# Shaping a minibinder's interface with an Asgard HEPN protein

Target, a HEPN domain-containing protein from the Asgard group: MFDTEEYNRWMNEANNTFKSAIVDKENGFYNWCCFKCHQAAEFAIKALLYGLGSTPFGNSLTKMVNDLKNQKMNVSLILTSCKKLDLHYIPSRYPNAHPTGSPFEYHDEKIAGDALENAKKILDFVEENKK

Starting binder, 81 residues: SEEEKKKRLEEVYKIALELLEFAVKELPEEKAEENLKELLEAVPPVVRMMAEDFRVEATEEEVEKIAERITKKLKKTFAKR

Computed backbone of the complex, before any changes:
């Protein structure tokens, strides 16, 4: 049976974090926008996994969306979005990982907007696929 | 346990590889080889970050072995694009 209470706890946090990401982009905090987009998507995917009775492992969206696929959910609509957000997450959380020249290192307004769009796709997907 | 650590390290490899292969496919056609060299330099730090996320203590030797496996695959993926 789907655990609606656990789902709602995590999804509420996802929605709040997404709203905060929008505010960060509006104020020019593009790194924080991208970080919060990843966090919002993480909370949303965890909401679905916990609702289904799974215990998600790790913080990678790519890993967790594959967990949903292994449970026979069609995740094709969000797989690319998960990978894009994971790539933003790496430099925003680990500033020493690759300091310069990386295609995923620099955050500007266009990249923050892309992160918001991809996080929104994931949040919408989760809402449409909850039990 | 040592068996559980090996399982987590293999998951680190698989997820890091999937993510980095996506990054290789997204490299711009302009200066693709130069950008590949920079991407390949990020492989060991990405492996370290994933190991931390998966809460597995990877030694530097283990990180280097995983990074080498990933690098070989990324070069093949790049050659096929």
């Amino acid at each position: 049976m789907f655990d609606t209470e656990e789902y709602n706890r995590w999804m509420n946090e996802a929605n709040n974090t997404f709203k905060s990401a929008i505010v960060d982009k509006e104020n020019g905090f593009y790194n924080w926008c991208c970080f919060k987009c990843h966090q919002a998507a993480e909370f949303a995917i965890k909401a679905l996994l916990y609702g289904l009775g799974s215990t998600p492992f790790g913080n990678s969206l790519t890993k967790m969306v594959n967990d949903l696929k292994n449970q026979k959910m069609n995740v094709s609509l969000i797989l690319t979005s998960c990978k894009k957000l994971d790539l933003h997450y790496i430099p925003s959380r680990y500033p020493n990982a690759h300091p310069t020249g990386s295609p995923f290192e620099y955050h500007d307004e266009k990249i923050a907007g892309d992160a918001l769009e991809n996080a929104k796709k994931i949040l919408d997907f989760v809402e449409e696929n909850k039990k | 346990s040592e068996e559980e650590k090996k399982k987590r390290l293999e998951e680190v490899y698989k997820i890091a590889l999937e993510l980095l292969e996506f990054a290789v496919k997204e490299l711009p056609e302009e200066k693709a080889e130069e950008n590949l060299k920079e991407l390949l330099e990020a492989v060991p730090p990405v492996v370290r970050m994933m190991a931390e996320d998966f809460r597995v203590e990877a030694t530097e030797e283990e990180v280097e072995k995983i990074a080498e496996r990933i690098t070989k695959k990324l070069k093949k993926t790049f050659a096929k694009r």

The site on the target has a helical face, where hydrophobic Leu87 and Ile90 lie alongside Thr62, Lys63, Asn66, Lys83 and Lys84. Target loops supply the rest, one running from Phe57 to Ser60 and another from Tyr94 to Phe104. The binder starts with Ile15, Glu18, Leu19 and Phe22 of helix 1 against the helical face, while its helix 2 reaches target Ile90 and both loops.

All structures here are computed, and every statement about binding comes from a prediction rather than a measurement. Each trial edits the working design, meaning the best one so far, and only edits that improve on it are carried forward.

## The helical face and its surroundings

Trial 1. With M50A in place, predicted binding is weaker than for the starting design. Met50, on binder helix 2, only grazes target Ser60, and alanine keeps no lasting contact. Meanwhile binder Glu52 gains a salt bridge to target Arg93, and binder Asp53 gains hydrogen bonds to the target backbone. These look like gains, so the contacts don't explain the decline.

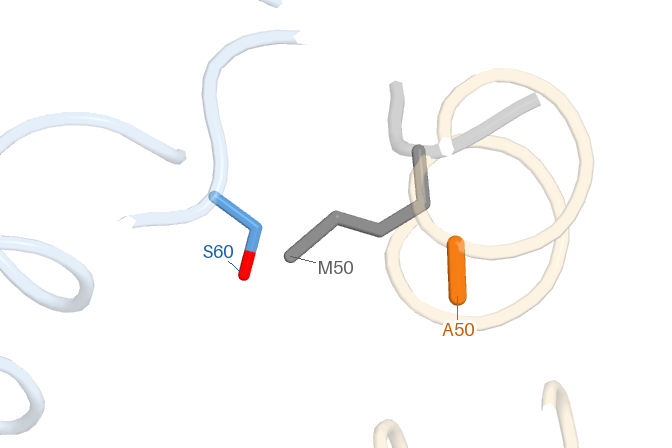
M50A near target Ser60, with the old side chain in gray, the new one in orange and the target residue in blue. Here and below, any dashes link polar atoms that lie close in one sampled model; the description keeps to bonds found in a majority of the models.

Trial 2 tries L19P with E41N, and modelled binding drops sharply. Leu19, on binder helix 1, normally nestles against target Lys83, Asp86 and Leu87, whereas Glu41 on helix 2 just brushes target His98. The variant cannot be placed reliably on the target. Proline is the likelier culprit, since it lacks the backbone NH that a helix uses for hydrogen bonding, but the edits are not separated.

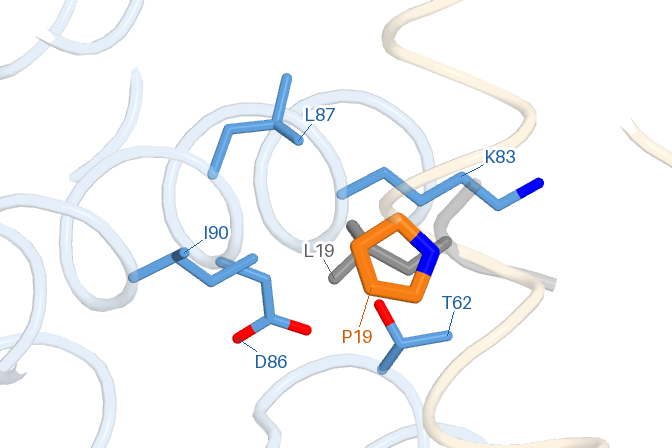
L19P with target Thr62, Lys83, Asp86, Leu87 and Ile90.

Trial 3. With L19Q and F22W, the binder's predicted affinity falls steeply. Binder Phe22 sits a turn beyond Leu19 and covers target Thr80, Lys83, Lys84 and Leu87. Again, no trustworthy bound arrangement emerges. Glutamine may put a polar amide in a greasy spot, tryptophan may be too bulky, or both.

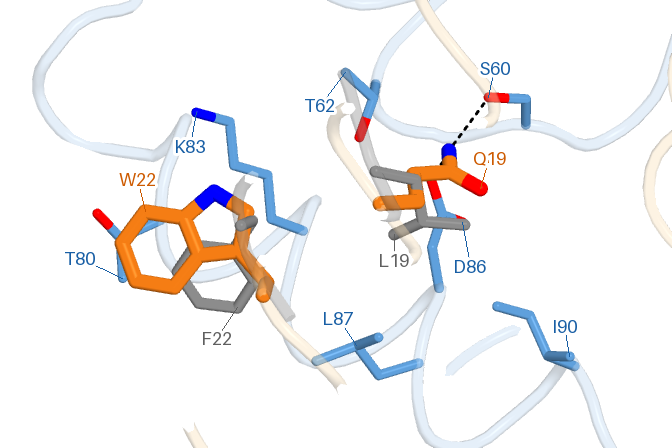
L19Q and F22W with target residues including Thr80, Lys83, Leu87 and Ile90.

Trial 4. In the variant with R8Y and A23L, both on helix 1, binding is predicted to be much weaker than in the working design. Binder Arg8 rests against target Phe57, a contact tyrosine fails to keep. Binder Ala23 touches target Leu87, but leucine meets target Phe104 instead, while binder Leu19 and Leu39 lose those two partners, respectively. The larger side chain may be crowding out its neighbours, though the loss at position 8 could also matter.

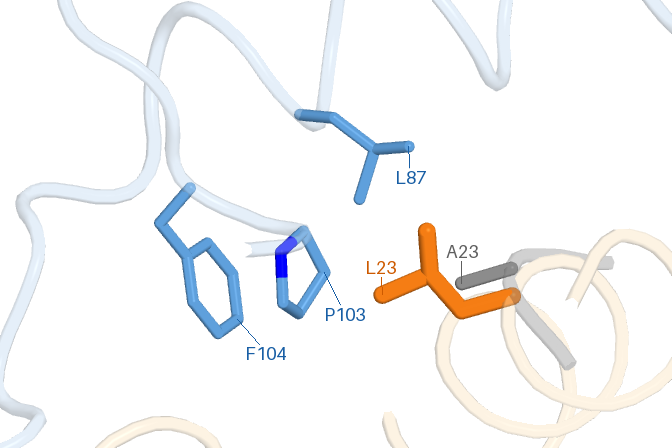
A23L with target Leu87, Pro103 and Phe104.

Trial 5. Against the working design, E18S with F22Q is predicted to be weaker. Glu18, on binder helix 1, forms a salt bridge to target Lys83 and a hydrogen bond to target Asn66; the short, neutral serine manages only a hydrogen bond to the lysine. Binder Gln22 still lies along target Lys83 and Lys84 but gives up Thr80 and Leu87. A new salt bridge from binder Glu26 to target Lys84 apparently cannot compensate.

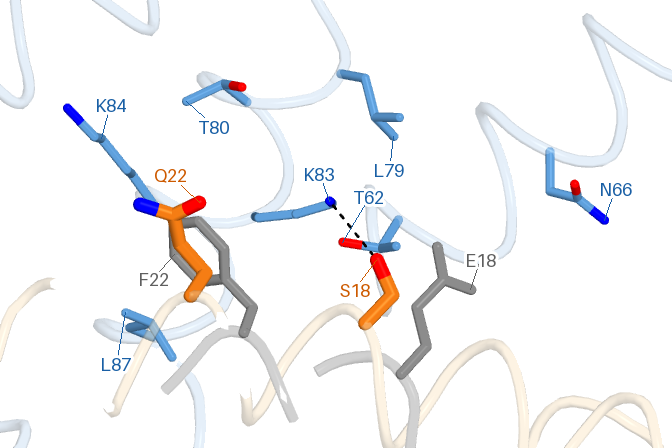
E18S and F22Q with target residues including Asn66, Lys83, Lys84 and Leu87.

## Helix 2 and the target's loops

Trial 6. With P45N in place, predicted binding is stronger, and the edit enters the working design. Binder Pro45 has no persistent partner, and asparagine only skims target Tyr94. Elsewhere, binder Ile15 picks up target Asn66 and binder Asp53 engages target Gly58 and the Asn59 backbone, although binder Glu18 leaves target Thr62. The benefit may be indirect, with helix 2 settling better once it is rid of a rigid proline.

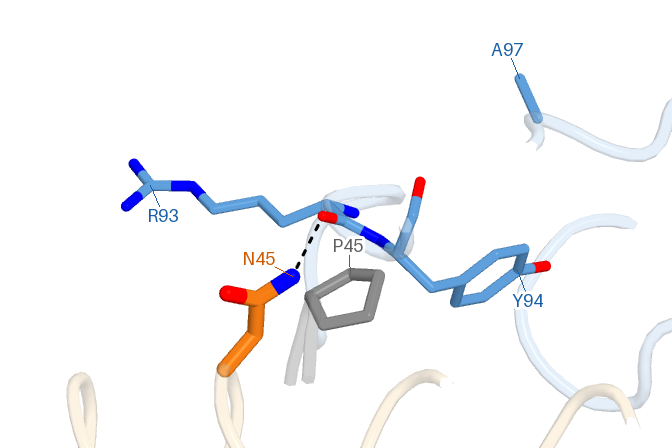
P45N with target Arg93, Tyr94 and Ala97.

Trial 7 tries E38Q with A42L, and modelled binding rises, so both helix 2 edits are kept. Binder Glu38 hovers at the edge of the target's long loop, whereas glutamine hydrogen-bonds to the backbone of target Thr100 and fits against Thr100 and Pro103. An amide can donate a hydrogen bond, which a carboxylate cannot, and that may suit exposed loop backbone. Binder Leu42 adds a faint contact with target Ser102 where alanine had nothing stable. Either edit could be responsible.

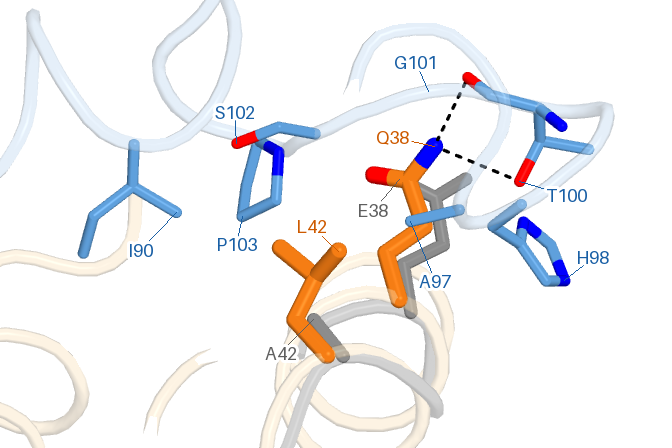
E38Q and A42L with target residues including His98, Thr100, Ser102 and Pro103.

Trial 8. With E26D and R55I, predicted affinity falls. Glu26, on binder helix 1, now lies against target Leu87 and Phe104, and aspartate, a methylene shorter, holds neither. Neighbouring binder Leu27 loses Phe104 too. At position 55, in a binder loop, isoleucine keeps arginine's contact with target Phe57, which makes the shortening at 26 the more plausible cause.

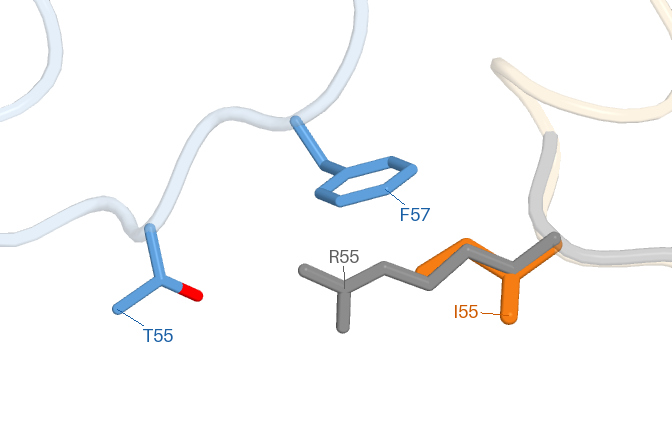
R55I with target Thr55 and Phe57.

## Around target Lys83 and Leu87

Trial 9. In the variant with L19Y and E41D, computed binding is far weaker than in the working design. Binder Tyr19 retains leucine's contacts with target Asp86, Leu87 and Ile90 and adds a hydrogen bond to the Asp86 backbone, but loses Lys83. Binder residue 41 trades packing against target His98 for a backbone hydrogen bond to it. New hydrogen bonds evidently don't guarantee a gain, and the ring may simply fit this space less well than leucine.

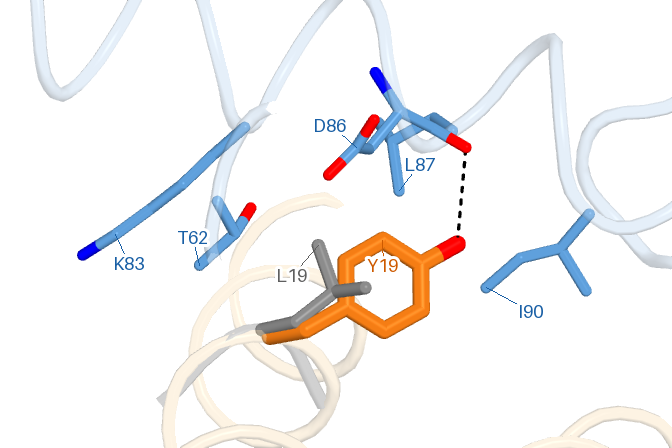
L19Y with target Thr62, Lys83, Asp86, Leu87 and Ile90.

Trial 10. Compared with the working design, F22D is predicted to be far weaker. Aspartate forms a salt bridge with target Lys83 but abandons Thr80, Lys84 and Leu87, and binder Glu26 and Leu27 come away from target Phe104. This single edit ties the loss to position 22. Lysines have long hydrocarbon stems as well as charged tips, and covering those stems together with the leucine seems worth much more than pairing a charge.

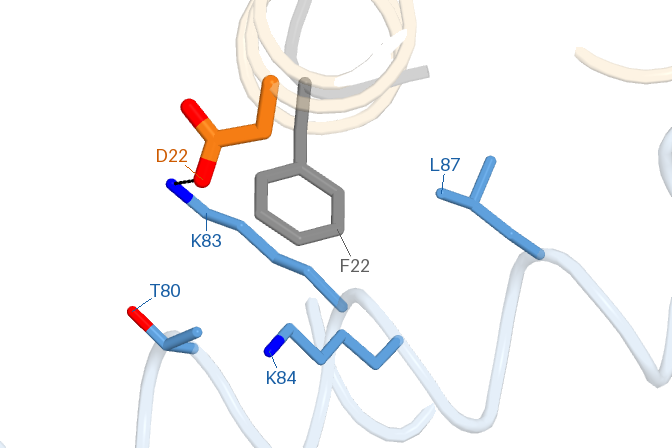
F22D with target Thr80, Lys83, Lys84 and Leu87.

Trial 11. With L19E and D53T in place, expected binding is much weaker than for the working design. The modelled complex is too uncertain for new contacts to be read. Glutamate would bring a negative charge into the place binder Leu19 fills beside target Asp86, Leu87 and Ile90, likely a poor match. Threonine might also disturb the hydrogen bonds from binder Asp53 to the backbone of target Asn59 and Ser60.

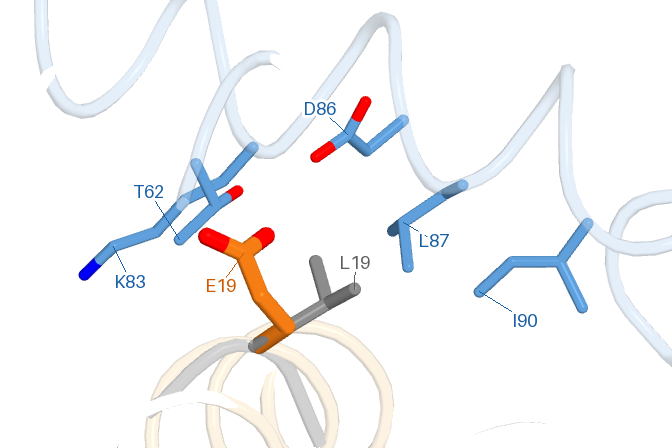
L19E, laid onto the earlier design's pose, with target residues including Asp86, Leu87 and Ile90.

Trial 12 tries E18A with F54Y, and modelled binding drops. Alanine can make neither the salt bridge to target Lys83 nor the hydrogen bond to target Asn66. On helix 2, binder Tyr54 leans on target Lys63 as phenylalanine does, though binder Met50 loses that lysine. Together with trial 5, this suggests that glutamate's reach and charge are useful at 18, although neither trial changes it alone.

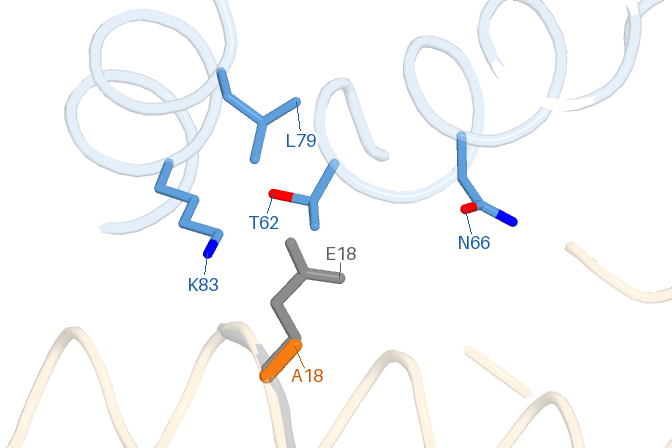
E18A with target Thr62, Asn66, Leu79 and Lys83.

## The target's Phe57 to Ser60 loop

Trial 13. With D53S, predicted affinity stays about where it was, and the working design keeps aspartate. Serine, on helix 2, gives up the contact with target Gly58 and the hydrogen bonds to the Asn59 and Ser60 backbone, touching target Lys63 instead. Those bonds may bring little net benefit, perhaps because water can satisfy the same groups. That also points suspicion toward L19E in trial 11.

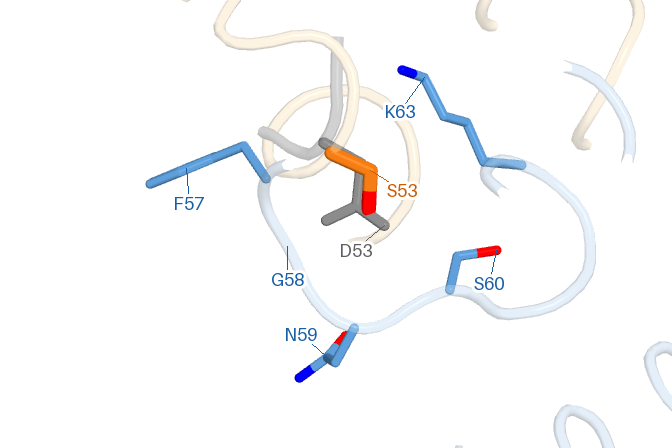
D53S with target Phe57, Gly58, Asn59, Ser60 and Lys63.

Trial 14. In the R55Q variant, binding is predicted to be about as strong as in the working design, so the edit is not adopted. Glutamine sits against target Phe57, as arginine and isoleucine do. The positive charge at this binder loop position appears dispensable.

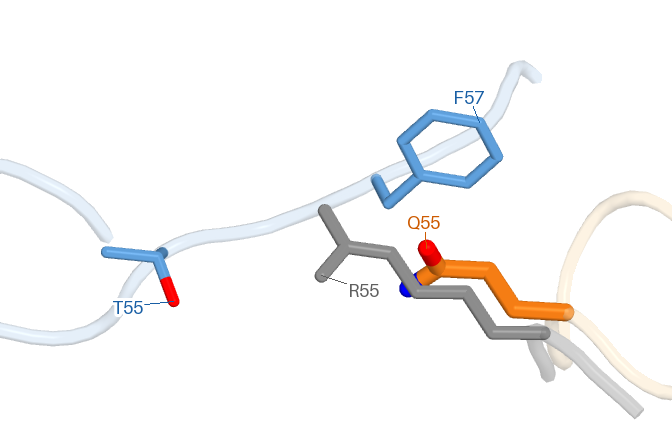
R55Q with target Thr55 and Phe57.

## The end of helix 1 and target Phe104

Trial 15. Set against the working design, F22L with E26S is far weaker in the prediction. Binder Leu22 keeps target Lys83, Lys84 and Leu87 but misses Thr80, and binder Ser26 loses glutamate's hold on target Leu87 and Phe104. Further back, binder Ile15 and Glu18 both part from target Asn66. Shrinking the two side chains may change how the whole helix sits, even though position 22 stays hydrophobic.

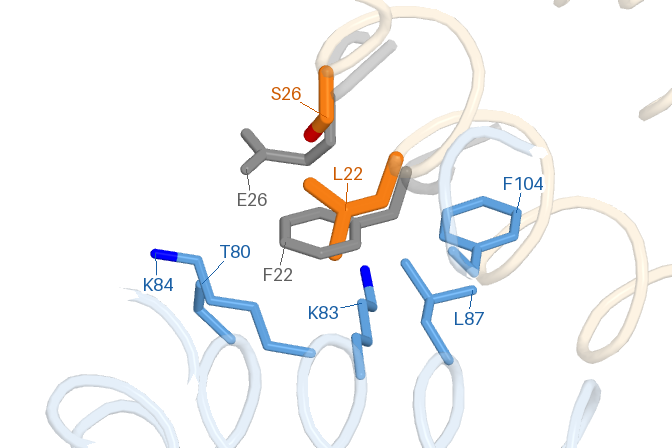
F22L and E26S with target Thr80, Lys83, Lys84, Leu87 and Phe104.

Trial 16. With E26G and E41P in place, predicted binding is much weaker than for the working design. Glycine loses target Leu87 and Phe104, proline loses target His98, and binder Ile15 and Glu18 again separate from target Asn66. Both new residues tend to destabilize helices, so the cost could come from the binder's own structure as well as from missing contacts.

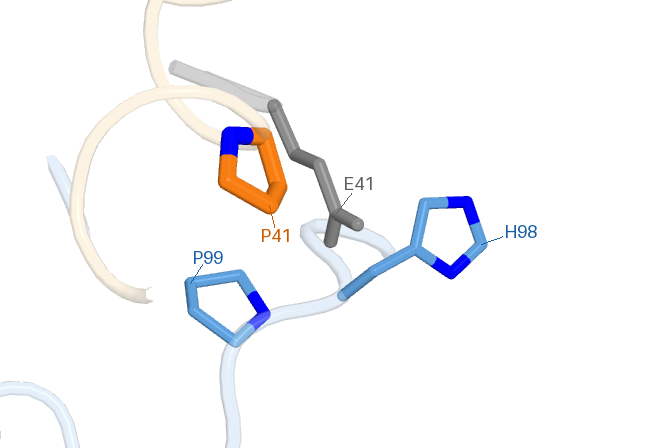
E41P with target His98 and Pro99.

Trial 17 tries A23G with N35S, and modelled binding rises, so both edits are carried forward. Binder Gly23 touches target Leu87 and Phe104 more lightly than alanine does, and Ser35 on binder helix 2 likewise eases away from target Pro103. Contacts only thin out, so they don't account for the gain. A preference for little bulk at 23 would fit trial 4 as well, but neither trial isolates that position.

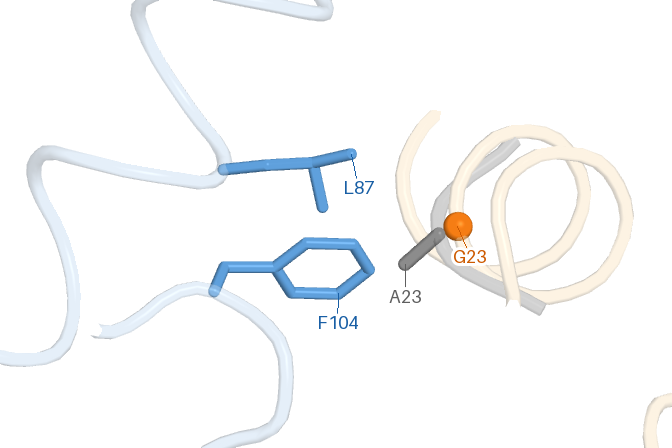
A23G with target Leu87 and Phe104.

## The interface as a whole

The best design carries A23G, N35S, E38Q, A42L and P45N, and is predicted to bind far better than the start, with a confidently modelled interface.

Its sequence: SEEEKKKRLEEVYKIALELLEFGVKELPEEKAEESLKQLLELVPNVVRMMAEDFRVEATEEEVEKIAERITKKLKKTFAKR

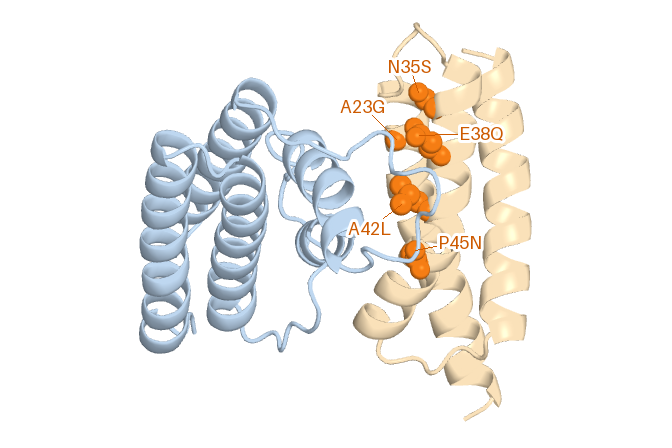
The final complex, with the target in pale blue, the binder in pale orange and side chains that differ from the start as orange spheres.

On binder helix 1, the predictions favor a close hydrophobic fit around target Leu87 and the stems of Lys83 and Lys84. The clearest case is binder Phe22, where no variant with a replacement does as well. Leucine is favored at 19, though every alternative comes with a second edit. Beside this core, binder Ile15 covers target Thr62, Lys63 and Asn66, binder Glu18 pairs with target Lys83 and Asn66, and a long side chain at binder position 26 reaches target Phe104.

On helix 2, the predictions favor asparagine over proline at 45, and glutamine at 38 together with leucine at 42. In the final model, the two amides hydrogen-bond to target His98 and the Thr100 backbone, respectively, while hydrophobic binder Val46 and Met49 cover target Ile90. Methionine is preferred to alanine at binder position 50, and small residues at 23 and 35 are favored as a pair. There is more freedom near target Phe57, where the binder tolerates serine at 53 or glutamine at 55.

The predictions argue against polar, charged or oversized replacements at binder positions 19 and 22, shorter side chains at 18 and 26, bulk at 23, and proline in the contacting helices. Above all, they favor keeping the hydrophobic cover over target Leu87 rather than trading it for a salt bridge.